Biochemist: A histidine, the residue that carries a phosphoryl group in this protein family, lies beside a hydrophobic patch on our target, the glucose-specific phosphotransferase enzyme IIA component from Thomasclavelia.

The target sequence is MFRFKKKKQQIEIKAPVVGKSVSIESVPDDTFATKLMGEGVAFKFSGSDICAPVTGELILVADTLHAFGIRDTHGVEILVHIGLETVTLNGAGFIKIKEIGQKVFEGEPIIKVDQTYMLKSGLNMITMMVVTNSSDYQISLDNLESNVDLDSVMIRCIAN

The starting minibinder is QQQQIQGLSPEELYAYFGRMLEKARRRILRFGRSSREQRRFQRRLVRRARRRLERRLRRRLRQ

A model of the two together, with the target as the first chain:
């Protein structure tokens, strides 16, 4: 029996910030740069809002507010990690906007960052967005090394 | 990735592997308090990272 090829659903993951996209491989942190955490994109930005890159359920808000995780309606799990070594700030400079377990819509602020505080901290605020279960999908990246906004598609996932 | 592990002995690869898993574990949790949801997320993250490293190690040793 010969199966017809069906058009697979493509899950589109948007930029979580207004800023500039860079290759995940350029991040000065080998757990991200080697894609150990999953396939992804990194961002340089100067704004305060870190937003939902997809519609789904908020499945992680780190106690130290430096990271959040979303599971989209198709089961794609996305981690947004704000800055490098920012777990050490113990929540300083971050404001939680949404609670774990809430349904969130793409573009909604999840966590706000006080960039003046972060500048004083001396920490690198490069922000990583990775698909933590990327092995379950065919992944393509779009709009790398570009100016991006909350409507920019950064990652496309197709189920294997 | 190959450049980072090129030329490492099996013991050196194991040590590198352990450091990378520990780093992955620490990306989410600080020492002390953790919620059940954070622990669940961390466990999935570490499990996936371990599987990725095991695949890379198997590929390296076959070469």
């Amino acid at each position: 029996m010969f199966r017809f090829k069906k058009k697979k659903q493509q899950i589109e993951i948007k930029a979580p910030v207004v800023g500039k996209s860079v290759s995940i491989e350029s991040v000065p942190d080998d757990t991200f740069a080697t894609k150990l955490m999953g396939e992804g994109v990194a961002f340089k930005f100067s704004g305060s809002d870190i937003c939902a890159p997809v519609t789904g359920e908020l499945i992680l808000v780190a106690d130290t507010l430096h990271a959040f995780g979303i599971r989209d309606t198709h089961g794609v799990e996305i981690l947004v990690h704000i800055g490098l070594e920012t777990v050490t700030l113990n929540g300083a400079g971050f404001i939680k906007i949404k609670e774990i377990g809430q349904k969130v819509f793409e573009g909604e602020p999840i966590i706000k960052v006080d960039q003046t505080y972060m500048l004083k901290s001396g920490l690198n605020m490069i922000t990583m967005m990775v698909v933590t279960n990327s092995s379950d999908y065919q992944i393509s990246l779009d709009n790398l090394e570009s100016n991006v906004d909350l409507d920019s598609v950064m990652i496309r996932c197709i189920a294997n | 990735q190959q450049q980072q592990i090129q030329g490492l002995s099996p013991e050196e690869l194991y040590a590198y592997f352990g450091r990378m898993l520990e780093k992955a574990r620490r990306r989410i949790l600080r020492f002390g308090r953790s919620s059940r949801e954070q622990r669940r997320f961390q466990r999935r993250l570490v499990r996936r990272a371990r599987r990725r490293l095991e695949r890379r190690l198997r590929r390296r040793l076959r070469q």

Structural biologist: That histidine is His81, and the binder lays two helices across the surrounding surface. Every structure and binding effect here is a model's computed estimate, with nothing measured. Each design edits the template, meaning the best binder so far.

Biochemist: Will p.Arg48Trp with p.Arg56Gln let the binder engage the target more strongly?

Structural biologist: No, less strongly, the model predicts. In the second helix, Arg48 forms a salt bridge with target Glu77 and a hydrogen bond to Thr132; tryptophan offers only packing. Gln56 also drops arginine's hydrogen bond to the target's Thr34 backbone. Either loss could matter.

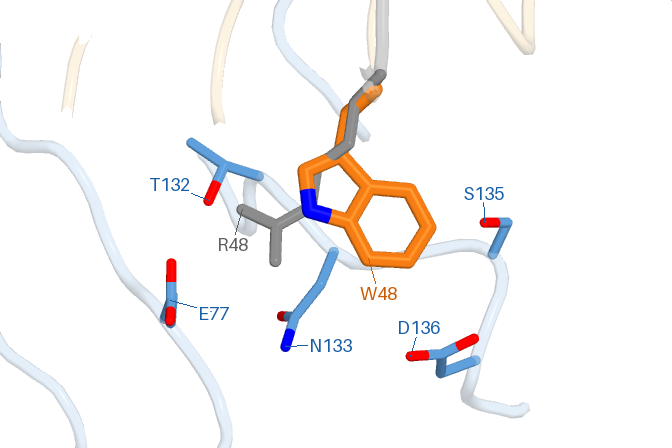
p.Arg48Trp near target Glu77, Thr132 and Asn133, with the old side chain gray, the new one orange and target residues blue. Dashes in these pictures mark polar contacts in a single prediction; only those that persist from model to model count as bonds in the text.

Biochemist: Would p.Ser34Arg with p.Arg48Glu tighten or loosen the grip?

Structural biologist: Loosen it greatly, by prediction. Loop residue Ser34 only grazes target Asp63, and arginine finds no lasting partner. Glu48 hydrogen-bonds to target Ser135 but gives up the Glu77 salt bridge, and the two acids may repel each other.

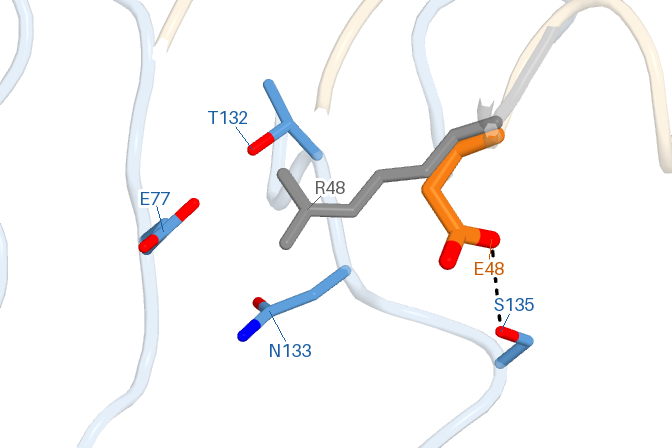
p.Arg48Glu near target Glu77, Thr132 and Ser135.

Biochemist: Should I expect p.Phe41Leu to boost binding?

Structural biologist: No, expect a steep decline. Phe41, in the second helix, rests against target Ile59, Leu60 and Leu79. With leucine, the model cannot place the binder reliably, suggesting that this patch needs more than a smaller hydrophobic side chain provides.

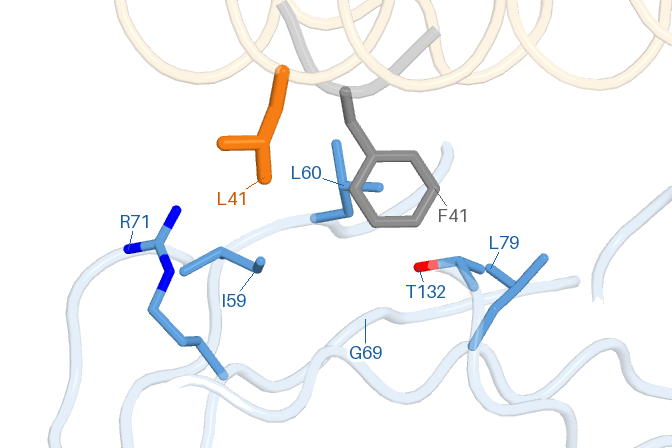
p.Phe41Leu near target Ile59, Leu60 and Leu79.

Biochemist: Will p.Lys23Tyr with p.Phe41Tyr strengthen engagement?

Structural biologist: No, predicted binding is far weaker, with no trustworthy pose. Tyr23, in the first helix, cannot make lysine's salt bridge to target Asp30, and Tyr41 brings a hydroxyl to the hydrophobic patch. Burying that hydroxyl could be costly, though the pair prevents assigning blame.

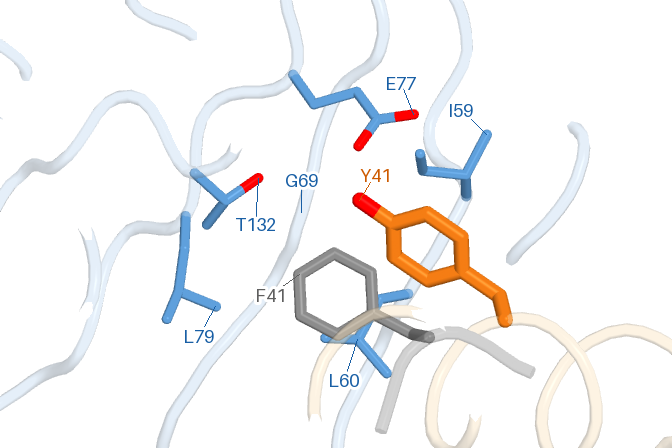
p.Phe41Tyr near target Ile59, Leu60 and Leu79.

Biochemist: Do p.Met20Arg and p.Arg30Gly tighten or loosen the hold?

Structural biologist: They loosen it in the model. Both sit in the first helix. Met20 lies against target Asp30, Thr31 and Leu36, whereas arginine merely brushes Asp30. Gly30 sheds most of arginine's contact with target Thr64, Val87 and Asn90, including a hydrogen bond to the Val87 backbone.

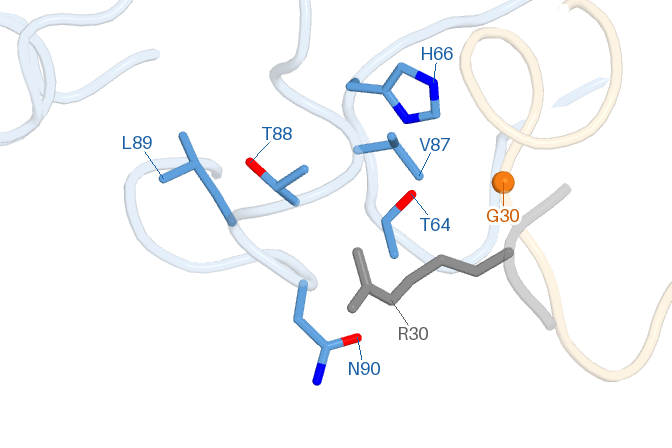
p.Arg30Gly near target Thr64, Val87 and Asn90.

Biochemist: Should I expect a boost from p.Arg33Lys?

Structural biologist: No, expect essentially no change. Both residues are positive, and from this loop position each just skims target Asp63.

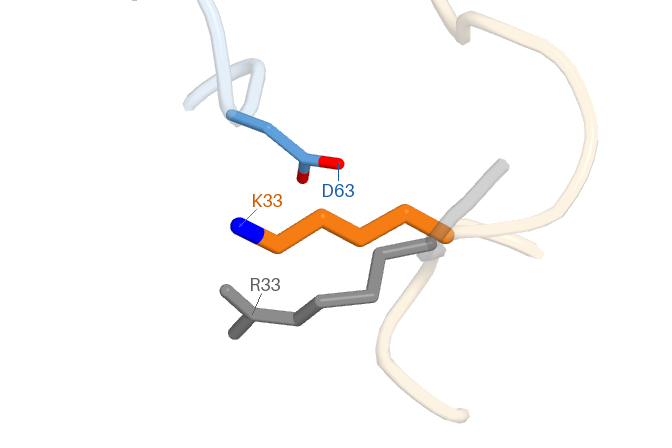
p.Arg33Lys near target Asp63.

Biochemist: Will p.Arg30His with p.Ser35Lys make the binder engage more strongly?

Structural biologist: No, much less strongly, as modelled. His30 keeps only the packing against target Val87, while Lys35, in the loop, loses serine's faint contact with target Asp63. Binder residues Lys23 and Arg27 lose contacts too, so the disturbance seems to spread along the first helix.

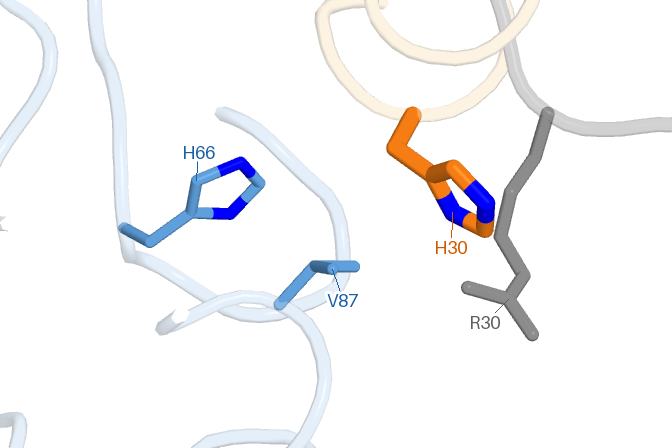
p.Arg30His near target His66 and Val87, with the old binder overlaid on the new pose.

Biochemist: Would p.Lys23Ala tighten or loosen the grip?

Structural biologist: Tighten it, the model says, and this becomes the template. The salt bridge to target Asp30 disappears, and alanine hardly reaches Thr31. However, binder Phe31 gains packing against target Leu60 and Ala62, and binder Ile28 trades Leu60 for Met37. Perhaps the small side chain lets the helix settle better, outweighing the lost charge pair.

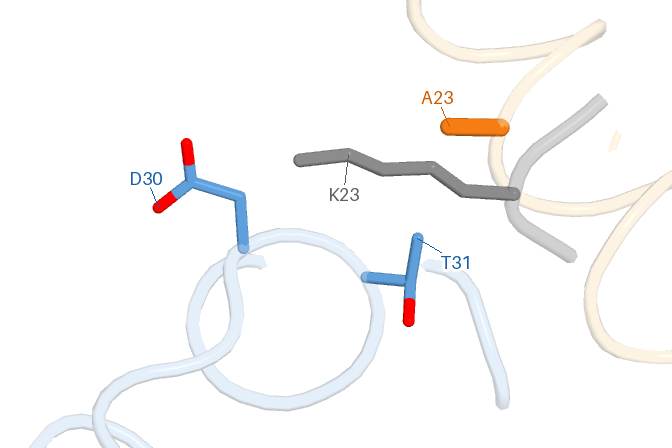
p.Lys23Ala near target Asp30 and Thr31.

Biochemist: Should I expect p.Glu12Gln with p.Met20Arg to boost binding?

Structural biologist: No, expect a large decline. Position 12, in the first helix, has no lasting target contact either way. Arg20 swaps packing against target Thr34 and Leu36 for a salt bridge to Asp29. Meanwhile, binder Phe31 loses Leu60 and its backbone hydrogen bond to target Asp63, which may cost more than the bridge returns.

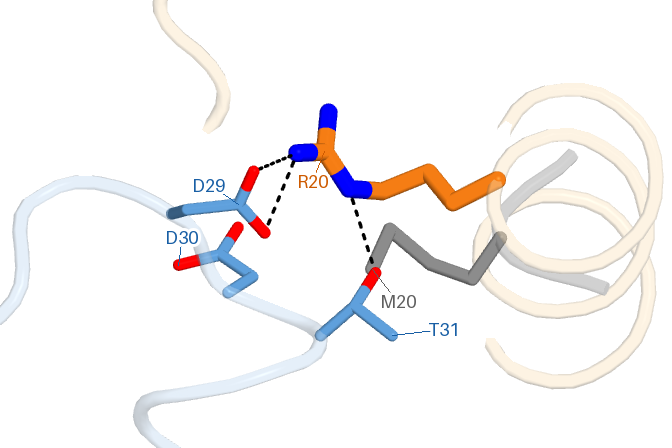
p.Met20Arg near target Asp29, Asp30 and Thr31, with the old binder overlaid on the new pose.

Biochemist: Will p.Met20His with p.Phe31Leu strengthen engagement?

Structural biologist: No, it is predicted to weaken. Phe31, late in the first helix, touches target Leu60, Ala62, His66, Ala67, Leu79 and His81. Leucine keeps only Leu60 and the backbone bond to Asp63, probably underfilling the site. His20 also loses most of methionine's packing, so both edits may contribute.

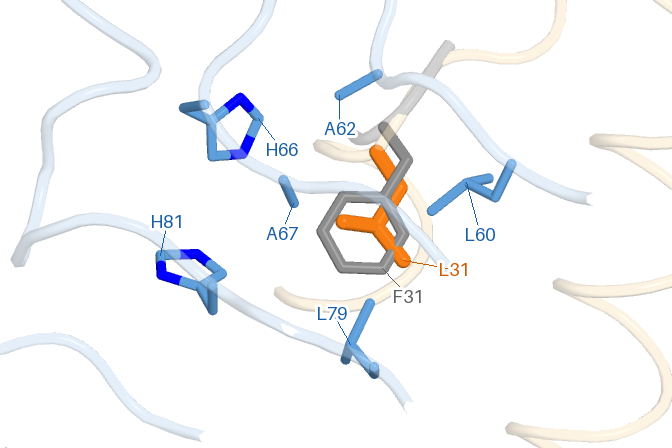
p.Phe31Leu near target Leu60, His66, Leu79 and His81.

Biochemist: Would p.Phe41Leu with p.Arg56His tighten or loosen the hold?

Structural biologist: Loosen it sharply, by prediction, leaving no dependable pose. The template's Phe41 lies against target Ile59, Leu60 and Glu77, and its Arg56 bonds to the target's Thr34 backbone. Leu41 alone had the same effect earlier, so it is probably sufficient here.

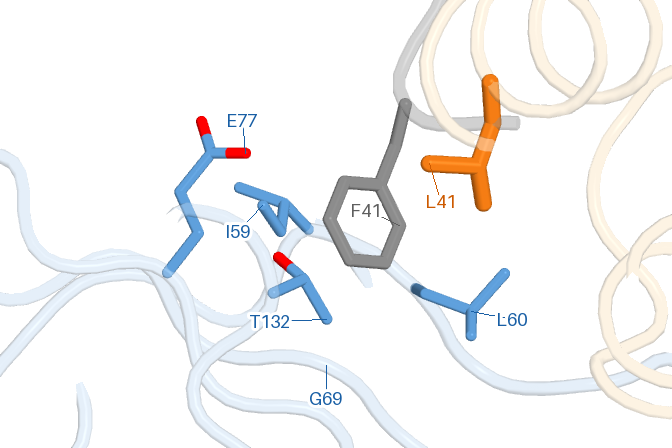
p.Phe41Leu near target Ile59, Leu60 and Glu77, with the variant overlaid on the template's pose.

Biochemist: Should I expect a boost from p.Arg27Leu with p.Glu37Leu?

Structural biologist: Yes, the model favors a boost, and both edits enter the template. In the first helix, Leu27 gives up arginine's salt bridge to target Asp29 and hydrogen bond to Thr31, but still packs against Phe32. In the second, Leu37 loses glutamate's bridge to target Arg71, keeps Ile59 and adds Ile100. Leucines plausibly suit these hydrophobic neighbors without the cost of stripping water from a charge, though their separate contributions are unknown.

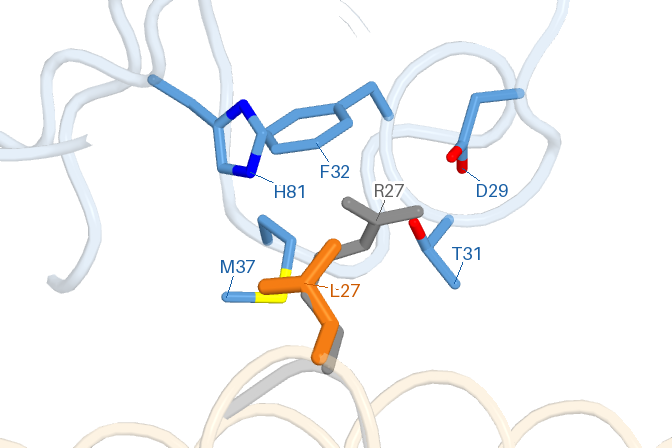
p.Arg27Leu near target Asp29, Thr31 and Phe32.

Biochemist: Will p.Met20Arg with p.Gln42Met let the binder engage more strongly?

Structural biologist: No, far less strongly in the prediction. Arg20 leaves target Leu36 for polar bonds with Asp29 and Thr31, and Met42, in the second helix, packs against target Leu60, which glutamine only brushes. Elsewhere, binder Leu27 and Ile28 lose target Phe32 and Met37, so a shifted first helix may be responsible.

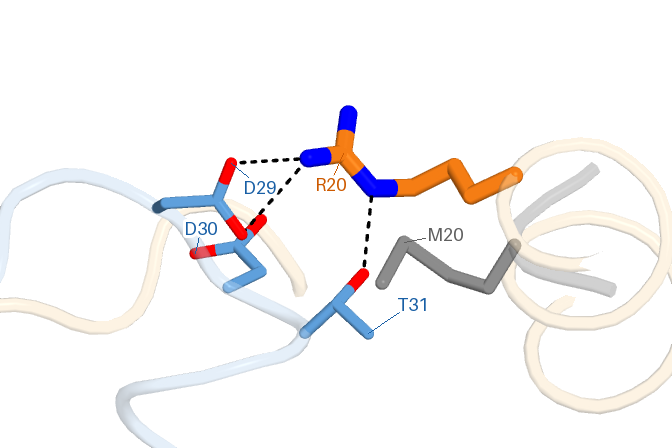
p.Met20Arg near target Asp29, Asp30 and Thr31, with the old binder overlaid on the new pose.

Biochemist: Would p.Met20Arg with p.Gln38Asn tighten or loosen the grip?

Structural biologist: Neither, the model suggests, so the template stays. Arg20 now hydrogen-bonds to target Thr34 and the Asp30 backbone, so its effect seems to depend on context. Asn38, in the second helix, loses target Ile100 but preserves glutamine's packing against Leu60 and hydrogen bonds to Asp63 and the Val61 backbone.

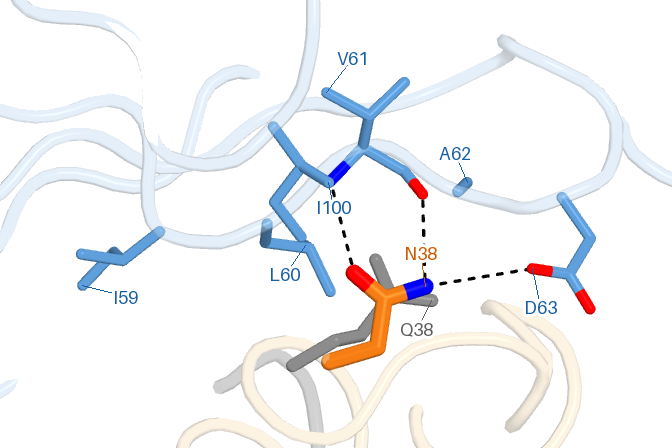
p.Gln38Asn near target Leu60, Val61, Asp63 and Ile100.

Biochemist: Should I expect p.Phe17Met with p.Gln38Asn to boost binding?

Structural biologist: No, expect about the same. Neither side chain at position 17, in the first helix, steadily touches the target. Asn38 again keeps its hydrogen bonds, so the shorter amide appears adequate.

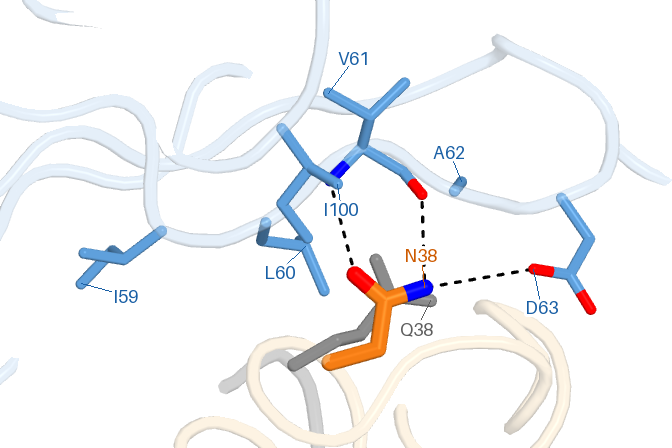
p.Gln38Asn near target Leu60, Val61 and Asp63.

Biochemist: Will p.Arg30Gly with p.Arg40Glu strengthen engagement?

Structural biologist: No, predicted binding is about as strong. Gly30 forfeits a salt bridge to target Glu85 and most contact with Val87, while position 40, in the second helix, has no lasting partner either way. The contacts don't explain why that loss is tolerated.

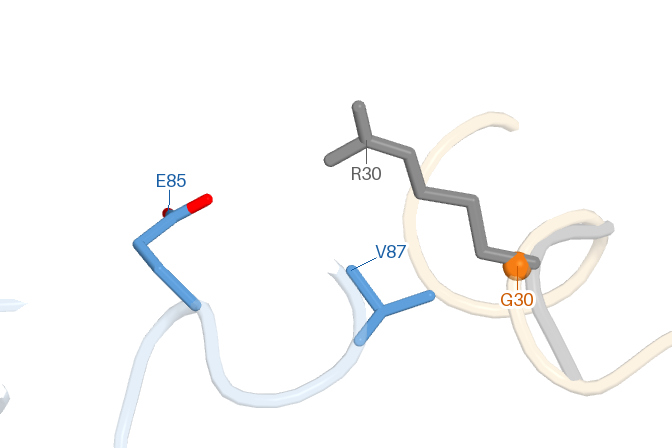
p.Arg30Gly near target Glu85 and Val87.

Biochemist: Would p.Ile28Lys with p.Phe41Lys tighten or loosen the hold?

Structural biologist: Loosen it drastically, in the model, which finds no reliable placement. Ile28, in the first helix, rests against target Met37, and Phe41 against Ile59 and Leu60. Both lysines bring charge to hydrophobic surfaces, where it is probably unwelcome.

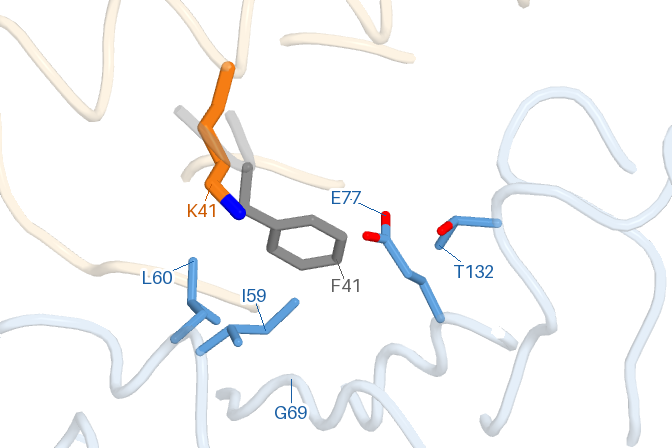
p.Phe41Lys near target Ile59, Leu60 and Glu77, with the variant overlaid on the template's pose.

Biochemist: Which design comes out best?

Structural biologist: The one carrying p.Lys23Ala, p.Arg27Leu and p.Glu37Leu, predicted to bind far better than the start, with a confidently modelled interface.

Its sequence is QQQQIQGLSPEELYAYFGRMLEAARRLILRFGRSSRLQRRFQRRLVRRARRRLERRLRRRLRQ

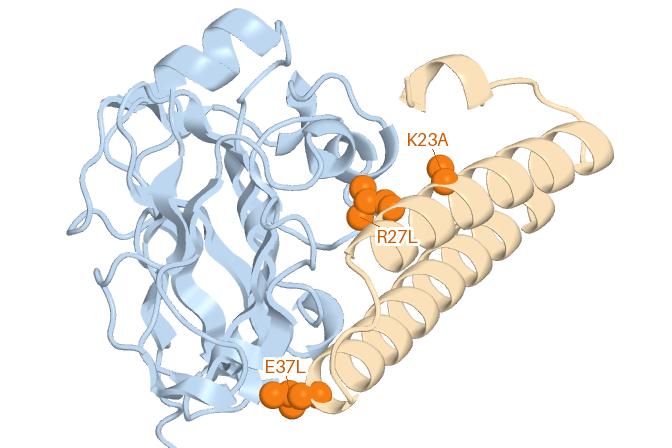
The final complex, with the target pale blue, the binder pale orange and side chains that differ from the start as orange spheres.

Biochemist: What does this target want from a binder?

Structural biologist: The predictions favor a hydrophobic center built on two binder phenylalanines: Phe41 against target Ile59 and Leu60, and Phe31 beside target His66, Leu79 and His81. Around them, they favor a small residue at binder position 23 and aliphatic side chains at 27, 28 and 37, meeting target Phe32, Met37 and the Ile59 and Ile100 pair, respectively.

For polar contacts, they support keeping binder Arg48 paired with target Glu77, an amide at 38 bonding to target Val61 and Asp63, and, less certainly, Arg52 and Arg56 reaching the target backbone. They argue against shrinking either phenylalanine or bringing polar groups into that center, and no design replacing Met20 improves. A salt bridge alone is a poor reason to keep a residue, since both predicted gains here come with the loss of such bridges.